The nanobody described here covers a surface of the Fe-S cluster assembly protein HesB, from Actinomycetota, that is built mostly from β-strands. This surface offers backbone groups for hydrogen bonding, a hydrophobic patch, and several polar and acidic side chains. All structures and binding effects below come from computation, and none has been measured.

Target sequence: MLTLTDTAADIVKQIADQVPDADASGLRISTTEQGAETGLTLTAAAVPEPGDQVLDEHGARVFLDETAAAILDDKVLDAQVQPDGAVAFDVAQQS

Starting nanobody: QLQLVETGGGLVKPGGSLRLSCVVSGFPLSSYSMAWVRQAPGKELEWVSSIDGDDGRTYYEDSVKGRFTISTDNAKNTLYLQMSSLKPEDTAVYYCARLRRLEDLFLLYHWGQGTQVTVSS

Predicted starting complex, target first:
Amino acid sequence: MLTLTDTAADIVKQIADQVPDADASGLRISTTEQGAETGLTLTAAAVPEPGDQVLDEHGARVFLDETAAAILDDKVLDAQVQPDGAVAFDVAQQS
Amino acid sequence: QLQLVETGGGLVKPGGSLRLSCVVSGFPLSSYSMAWVRQAPGKELEWVSSIDGDDGRTYYEDSVKGRFTISTDNAKNTLYLQMSSLKPEDTAVYYCARLRRLEDLFLLYHWGQGTQVTVSS
Repeated sequence: MLTLTDTAADIVKQIADQVPDADASGLRISTTEQGAETGLTLTAAAVPEPGDQVLDEHGARVFLDETAAAILDDKVLDAQVQPDGAVAFDVAQQS
Repeated sequence: QLQLVETGGGLVKPGGSLRLSCVVSGFPLSSYSMAWVRQAPGKELEWVSSIDGDDGRTYYEDSVKGRFTISTDNAKNTLYLQMSSLKPEDTAVYYCARLRRLEDLFLLYHWGQGTQVTVSS
């Protein structure tokens, strides 16, 4: 099961708060492909899609499509705010 | 404040052309890899094209190779997608996104409302 660092959870909550009518909003992670390379798309979402895995760590909601859930099952989502104000997400192996 | 503003979409007949623009505020394009992604009605987001910020290397999804060209104008901090030989299958909302490459995968973030491209007879 994907886990979040404290910083990532705070940033996910901030992203969710920007969605209008935010009762169930969160960060949706879905998959895409570039040839043989796998990509993850991260976007604010008001609700999960049917079939998403839903995680809630103290109000930080993350919605994972089936493939993203499998890819991230043994991972940690981290996030940092860059000096220019942009958010940088990272993915690391759980210890 | 970080902003990405996509423009240039519209209604076009098959075989037509459009140029999409993404004006970026709050960070220099030359510092980051950028991508175009699209979402057709009822579909998941699909990566279309990307350009690396450091060396300008470009990449394309197979179905758009030879028809689409990604480019930047760093002086205007603007990302472009020149689309030609458009097909009904290209109908989607197009978003520009920041791309971050990790060891085994890449991450895409999109921030704008996107620009609608409709290819129809």

Residues are numbered sequentially along each chain, without an antibody numbering scheme. The binder's third complementarity-determining loop, CDR3, supplies most of the starting interface. Its Phe106 and Leu108 pair backbone to backbone with target Thr38, Leu40 and Leu42, much like an added β-strand. Binder Leu102, Leu105, Leu107 and Tyr109 cover the patch formed by target Leu40, Leu42, Phe89 and Val91, while CDR1 and the framework add further contacts.

Each variant makes substitutions in the current lead, the best binder design so far, which at first is the starting nanobody.

## Variant 1: Arg100Leu + Phe106Tyr

With Arg100Leu + Phe106Tyr, predicted binding is far weaker. In the lead, Arg100 forms a salt bridge with target Asp90 and a hydrogen bond to the target's Phe89 backbone, while Phe106 rests against target Thr32, Gln34 and Glu37 through Gly39. Leucine cannot make arginine's polar bonds, and tyrosine adds a hydroxyl that needs room. Either could matter, but the variant cannot be placed reliably on the target.

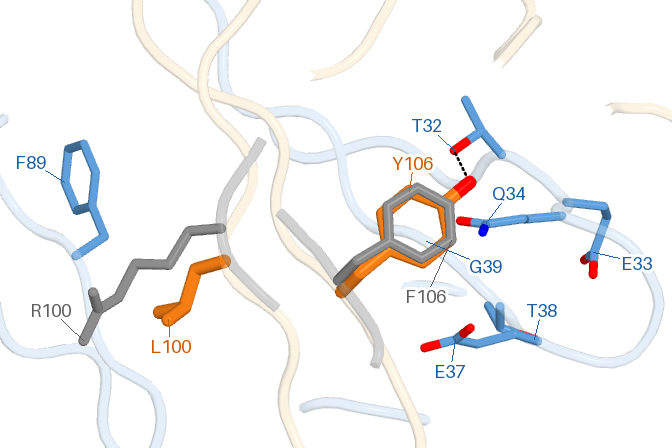
Arg100Leu + Phe106Tyr near target Thr32, Gln34, Glu37 and Phe89, with old side chains in gray, new ones in orange and target residues in blue. Each close-up shows one of several predicted models, with close polar atoms joined by dashes; only those that persist from model to model count as bonds in the text.

## Variant 2: Leu107Met

Leu107Met leaves predicted binding about the same, and the lead is unchanged. Methionine touches target Leu40, Leu42 and Phe89 just as leucine does, suggesting that another sizeable hydrophobic side chain can do this job.

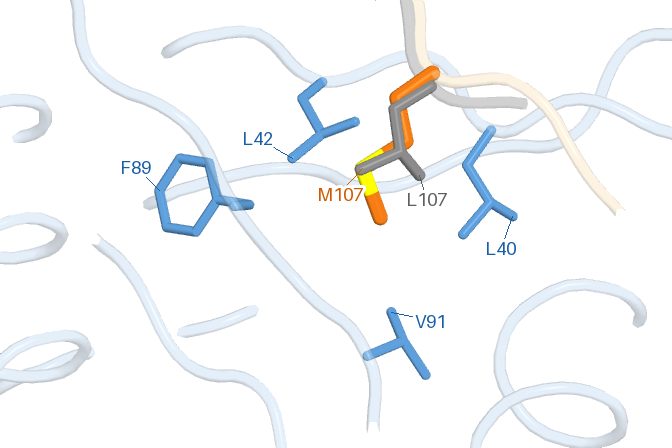
Leu107Met beside target Leu40, Leu42, Phe89 and Val91.

## Variant 3: Leu107Ala + Tyr109Ser

Leu107Ala + Tyr109Ser makes predicted binding much weaker. Both original side chains lie against target Phe89, and binder Leu107 also covers target Leu40 and Leu42. Shrinking both probably removes too much hydrophobic contact, although no trustworthy complex emerges to confirm this.

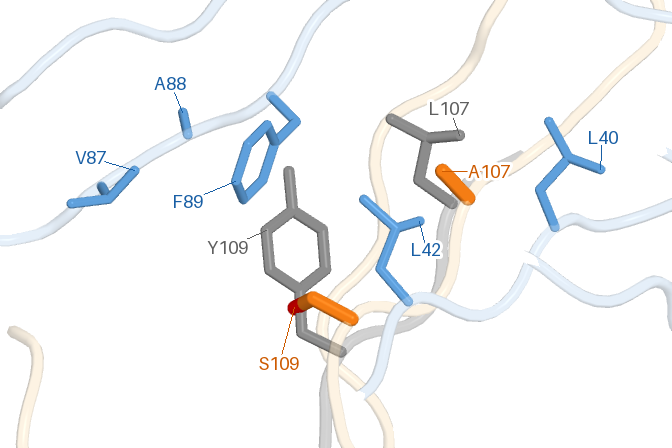
Leu107Ala + Tyr109Ser with target Leu40, Leu42 and Phe89.

## Variant 4: Phe106Asn + Tyr109Glu

For Phe106Asn + Tyr109Glu, predicted binding is stronger, and this variant becomes the current lead. Binder Asn106 keeps the backbone pairing with target Thr38 and Leu40, and replaces the ring's packing with hydrogen bonds to target Gln34 and Glu37. An amide, able to donate and accept such bonds, plausibly suits this polar loop.

Binder Glu109 retains a hydrogen bond to the target's Phe89 backbone but loses tyrosine's packing. Meanwhile, the binder's framework Trp111 gains contact with target Leu27, Leu42 and Thr43, and salt bridges to target Arg28 and Glu37 disappear. Neither substitution can take the credit alone.

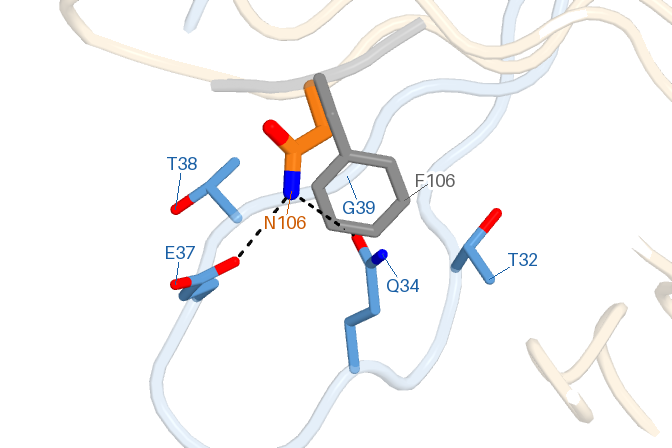
Phe106Asn among target Thr32, Gln34, Glu37, Thr38 and Gly39.

## Variant 5: Glu109Asp

Glu109Asp gives far weaker predicted binding than the new lead. Aspartate keeps the charge but is one methylene shorter, so it may fail to reach the target's Phe89 backbone as glutamate does. Its placement is uncertain, but charge alone appears insufficient here.

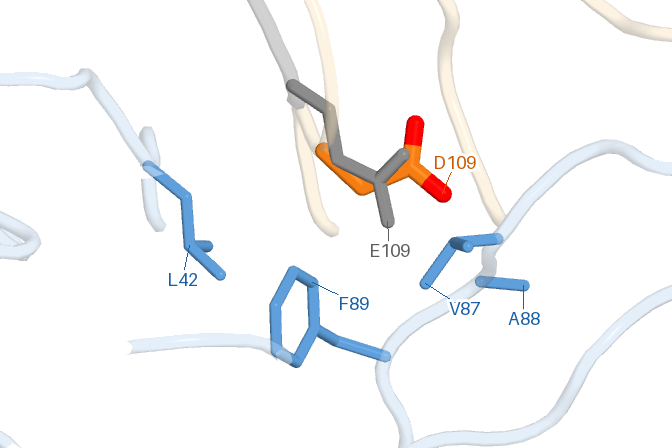
Glu109Asp near target Leu42, Val87, Ala88 and Phe89.

## Variant 6: Leu105Pro

After Leu105Pro, predicted binding is much weaker. The lead's Leu105 leans on target Leu40. Proline has less reach, lacks a backbone NH and restricts the chain just before the segment that pairs with the target. Any of these could explain why no convincing binding arrangement is found.

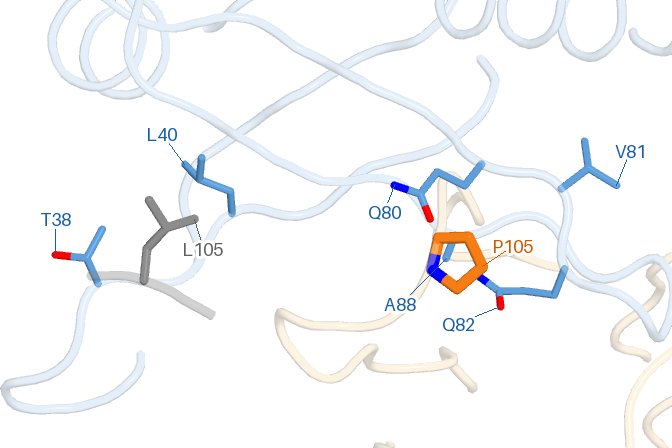
Leu105Pro overlaid on the lead's pose, with target Thr38, Leu40, Gln82 and Ala88.

## Variant 7: Leu108Gln + Glu109Ala

Combining Leu108Gln + Glu109Ala weakens predicted binding sharply. In the lead, Leu108 pairs with the backbone of target Leu40 and Leu42 and contacts target Thr41. Glutamine could in principle keep the pairing but is more polar, while alanine removes the carboxylate near target Phe89. The modelled complex is too uncertain to show which matters.

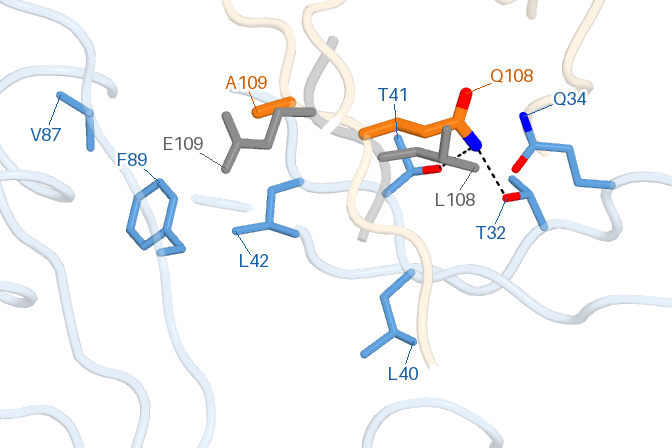
Leu108Gln + Glu109Ala alongside target Leu40, Thr41, Leu42 and Phe89.

## Variant 8: Arg98Asp + Leu108Asn

With Arg98Asp + Leu108Asn, binding is predicted to be far weaker. Binder Arg98 donates a hydrogen bond to the target's Val87 backbone, which a short, negative aspartate side chain cannot do. Asparagine also offers target Thr41 less nonpolar surface than leucine. These remain possible causes, since the variant has no dependable bound structure.

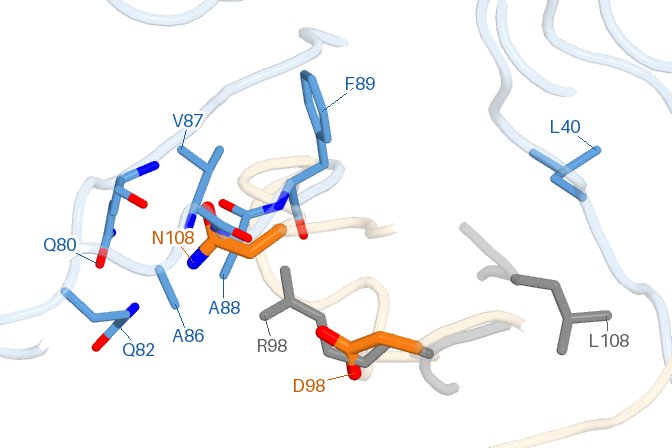
Arg98Asp + Leu108Asn superimposed on the lead's pose, near target Leu40, Ala86, Val87 and Phe89.

## Variant 9: Arg100Phe + Asn106Gly

Arg100Phe + Asn106Gly yields much weaker predicted binding. Phenylalanine cannot form the salt bridge to target Asp90, and glycine has no side chain to bond with target Gln34 and Glu37. Glycine may also loosen the paired backbone, but how this variant sits is unresolved.

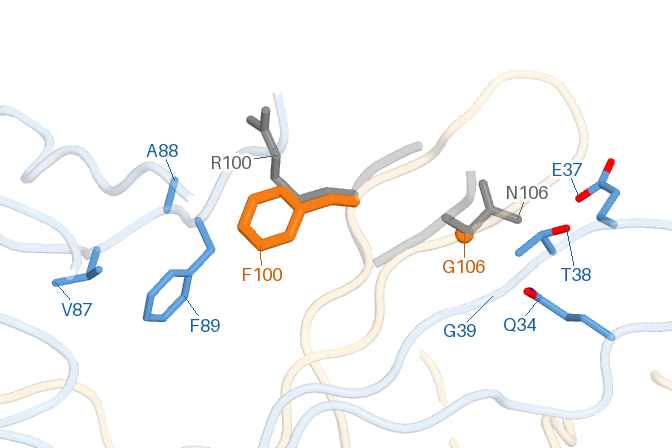
Arg100Phe + Asn106Gly placed on the lead's pose, with target Gln34, Glu37 and Phe89.

## Variant 10: Gly26Asn + Leu107Trp

Gly26Asn + Leu107Trp has little effect on predicted binding, and neither substitution is kept. Binder position 26, in CDR1, only grazes target Asp84 and Ala86 with either residue. Binder Trp107 keeps contact with target Leu40 and Val91 and exchanges Leu42 for the target's Ile29 and Leu72. The patch seems able to accommodate a large ring, with no net benefit in this pair.

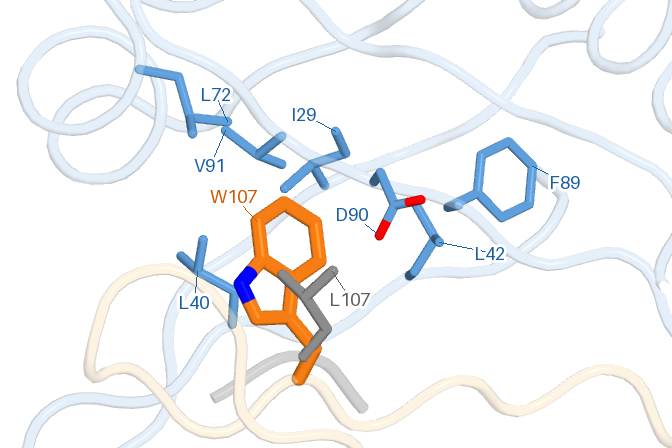
Leu107Trp among target Ile29, Leu40, Leu42, Leu72 and Val91.

## Variant 11: Leu102Asn + His110Leu

For Leu102Asn + His110Leu, predicted binding is far weaker. Binder position 102 trades packing against target Val91 for a hydrogen bond to target Asp90. Binder Leu110 still pairs with target Leu42 and touches target Thr43, but loses the backbone hydrogen bond to that threonine. The new polar contact, which must compete with water, may not repay these losses.

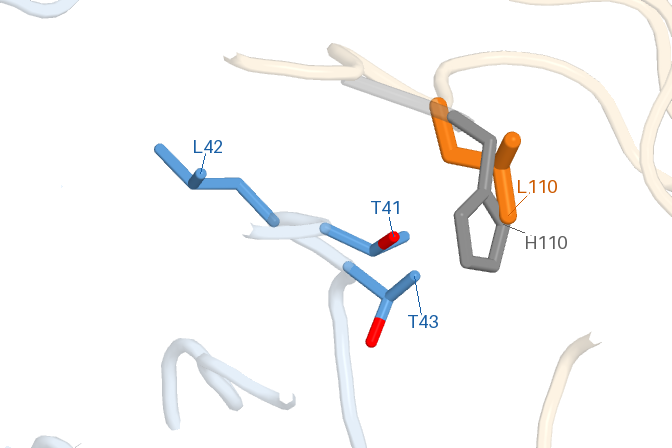
His110Leu next to target Thr41, Leu42 and Thr43.

## Variant 12: Glu109Tyr + His110Leu

Glu109Tyr + His110Leu makes predicted binding much weaker. The restored tyrosine contacts target Leu42, Ala88 and Phe89, and binder Leu110 keeps the backbone bonds to target Leu42 and Thr43. However, binder Trp111 loses its packing against target Ile15, Leu27 and Phe89. Tyrosine may compete with tryptophan for this surface, though the loss of histidine could also contribute.

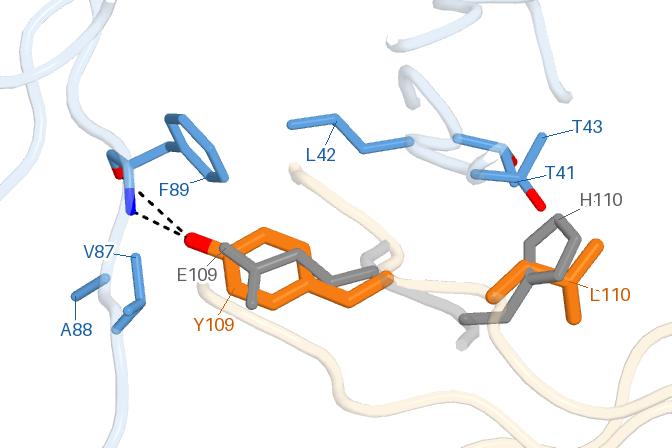
Glu109Tyr + His110Leu with target Thr41, Leu42, Thr43, Ala88 and Phe89.

## Variant 13: Arg100Lys

Arg100Lys makes predicted binding stronger and joins Asn106 and Glu109 in the current lead. Arginine's salt bridge with target Asp90 is lost, and lysine only brushes target Phe89 and Asp90, so the local contacts do not explain the gain. The benefit may be indirect: binder Arg101 regains its salt bridge with target Glu37, and binder Leu107 again meets target Phe89.

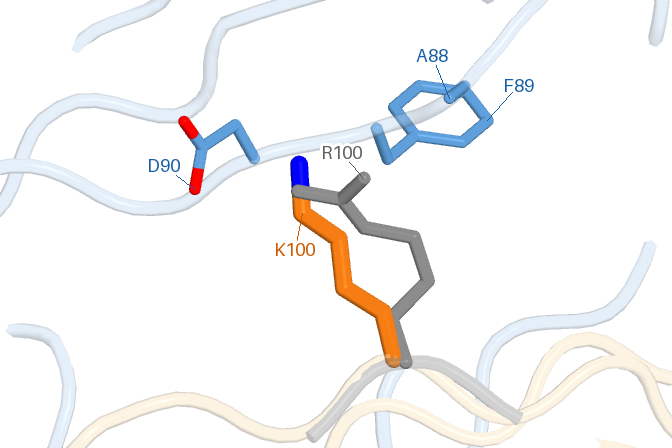
Arg100Lys beside target Ala88, Phe89 and Asp90.

## Variant 14: Asn106Asp + Glu109Leu

With Asn106Asp + Glu109Leu, predicted binding becomes far weaker. Binder Asp106 keeps the backbone pairing but loses the hydrogen bonds to target Gln34 and Glu37, and its negative charge probably repels that glutamate. Binder Glu109 rests against target Phe89 in this lead, and leucine adds contact with target Leu42. Elsewhere, the binder's Arg101 salt bridge breaks and its Trp111 leaves target Ile15. Either substitution could contribute to the decline.

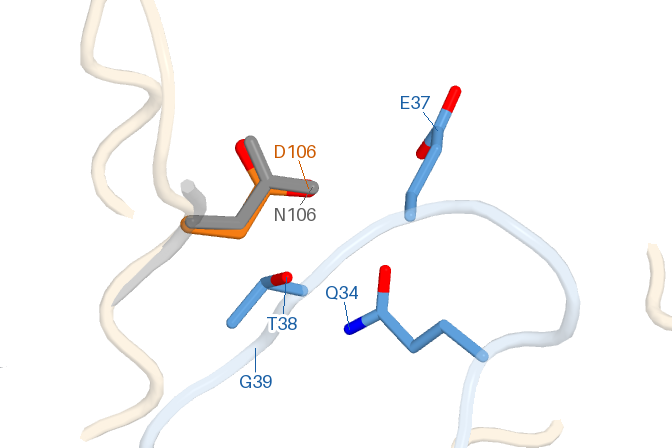
Asn106Asp near target Gln34, Glu37, Thr38 and Gly39.

## Variant 15: Glu109Phe

Glu109Phe on its own gives much weaker predicted binding. The ring keeps contact with target Phe89 and adds target Leu42. Yet binder Trp111 parts from target Leu27, binder Arg101 loses its salt bridge, and binder Leu45 loses a backbone hydrogen bond to target Thr32. Extra packing at one position seems to come at the expense of the wider interface.

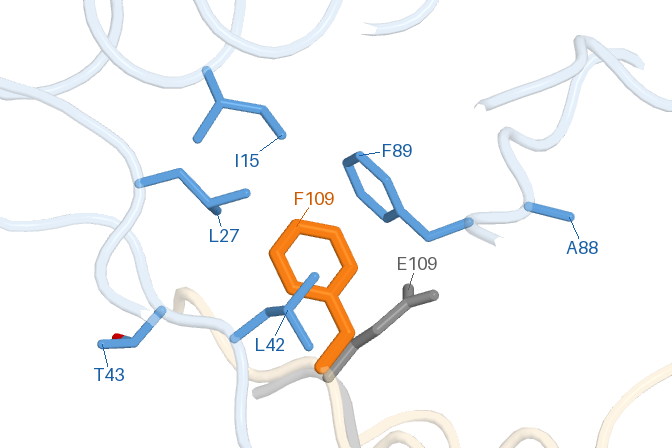
Glu109Phe with target Ile15, Leu27, Leu42 and Phe89.

## Variant 16: Phe27His

After Phe27His, predicted binding is essentially unchanged, so the lead keeps phenylalanine. This CDR1 residue goes from skimming target Asp84 and Ala86 to resting on Ala86, while binder Pro28 loses contact with Asp84. These small changes may cancel out.

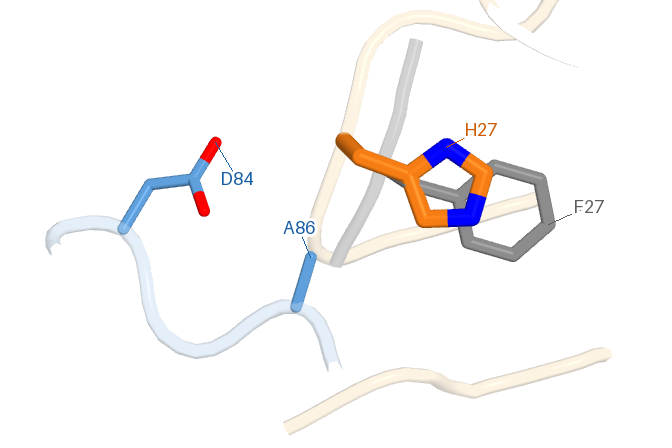
Phe27His next to target Asp84 and Ala86.

## Variant 17: Glu109Asp

Glu109Asp, now made in the lead carrying Lys100, again leaves predicted binding far weaker. Glutamate lies against target Phe89, whereas the aspartate variant has no well-defined position on the target. The repeat suggests that length matters, perhaps because glutamate can touch the ring while holding its charge farther out.

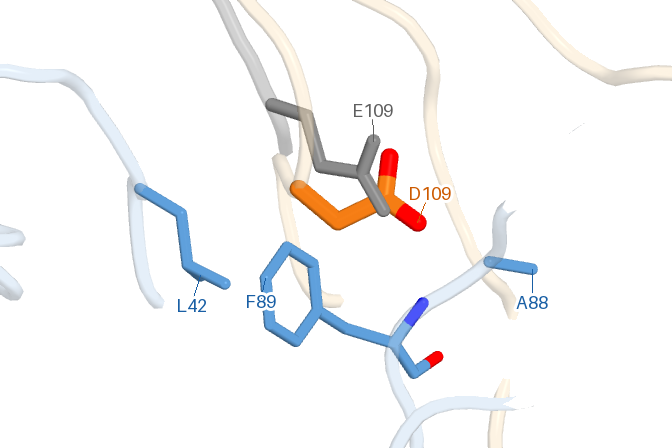
Glu109Asp overlaid on the lead's pose, with target Leu42, Ala88 and Phe89.

## Variant 18: Arg98Leu + Glu109Phe

Arg98Leu + Glu109Phe greatly weakens predicted binding. Both new side chains contact target Phe89, but arginine's hydrogen bond to target Val87 is gone. The binder shifts, separating its Leu107 from target Phe89 and its Leu108 from target Thr41. Because Glu109Phe is already very unfavorable alone, the cost of Arg98Leu cannot be judged.

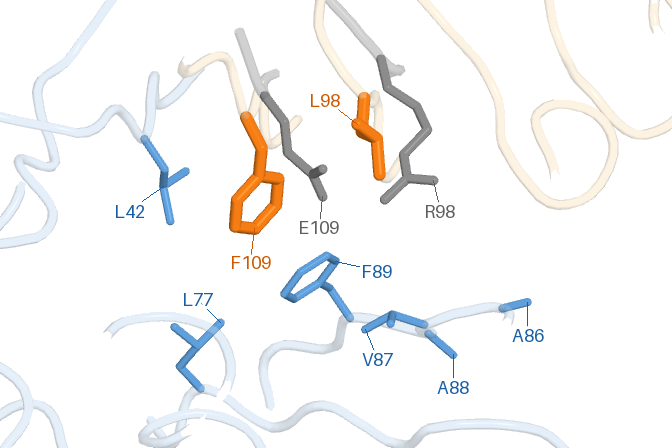
Arg98Leu + Glu109Phe near target Leu42, Val87, Ala88 and Phe89.

## Variant 19: Leu105Phe + His110Arg

With Leu105Phe + His110Arg, predicted binding is stronger, and both substitutions enter the lead. Where binder Leu105 meets only target Leu40, phenylalanine also reaches target Thr38, Ile71, Leu72 and Val91, apparently filling a largely hydrophobic site more fully. Binder Arg110 preserves histidine's backbone bonds, adds a hydrogen bond to target Thr43 and lies along target Thr41.

The binder's framework Leu45 and Trp47 now pair with the backbone of target Glu33, although its Arg101 salt bridge and its Leu107 contact with target Leu40 are among the losses. Both substitutions look useful, but their contributions cannot be separated.

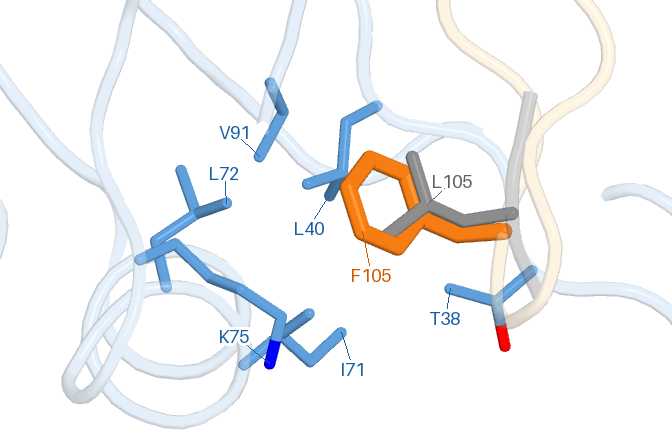
Leu105Phe among target Thr38, Leu40, Ile71, Leu72 and Val91.

## What the predictions favor

The best design overall is variant 19, which carries Arg100Lys + Leu105Phe + Phe106Asn + Tyr109Glu + His110Arg. Its predicted binding is far stronger than that of the starting nanobody, and its interface is modelled with confidence.

Final sequence: QLQLVETGGGLVKPGGSLRLSCVVSGFPLSSYSMAWVRQAPGKELEWVSSIDGDDGRTYYEDSVKGRFTISTDNAKNTLYLQMSSLKPEDTAVYYCARLKRLEDFNLLERWGQGTQVTVSS

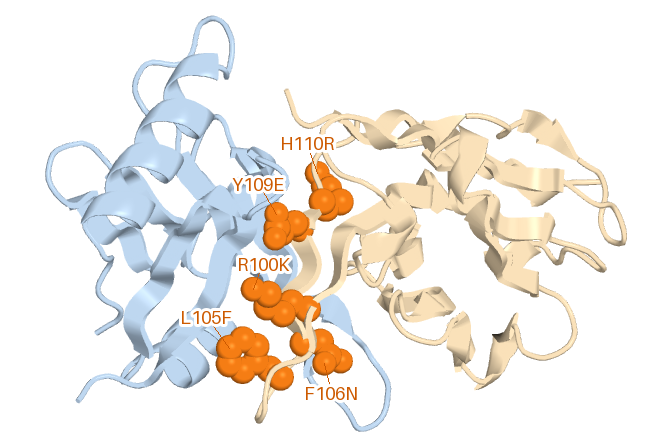
The whole final complex, with the target in pale blue, the binder in pale orange and side chains that differ from the start as orange spheres.

The predictions favor a CDR3 whose positions 106, 108 and 110 pair with the backbone of target Thr38, Leu40 and Leu42. Around that pairing, substantial hydrophobic side chains cover the target: leucine at binder positions 102 and 108, phenylalanine at 105, and leucine at 107, where methionine and tryptophan also appear tolerated. Framework Trp111 extends this cover to target Ile15, Leu27 and Phe89.

The favored polar residues on the binder are a neutral asparagine at 106, facing target Gln34 and Glu37, and arginine at 110, beside target Thr43, though each arrives as half of a pair. Single substitutions support lysine over arginine at 100, and glutamate over aspartate or phenylalanine at 109. Binder Arg98, Tyr32, Leu45 and Trp47 supply further hydrogen bonds, while the changes tried at 26 and 27 make little difference.

The clearest things to avoid are proline at 105 and a shortened acid or bulky hydrophobic residue in place of Glu109. Paired substitutions also caution against a negative charge near target Glu37, a very small side chain at binder position 107, polar replacements at 102 or 108, and leucine at 110. Added packing is most promising in these predictions when it preserves both the backbone pairing and the contacts of binder Trp111.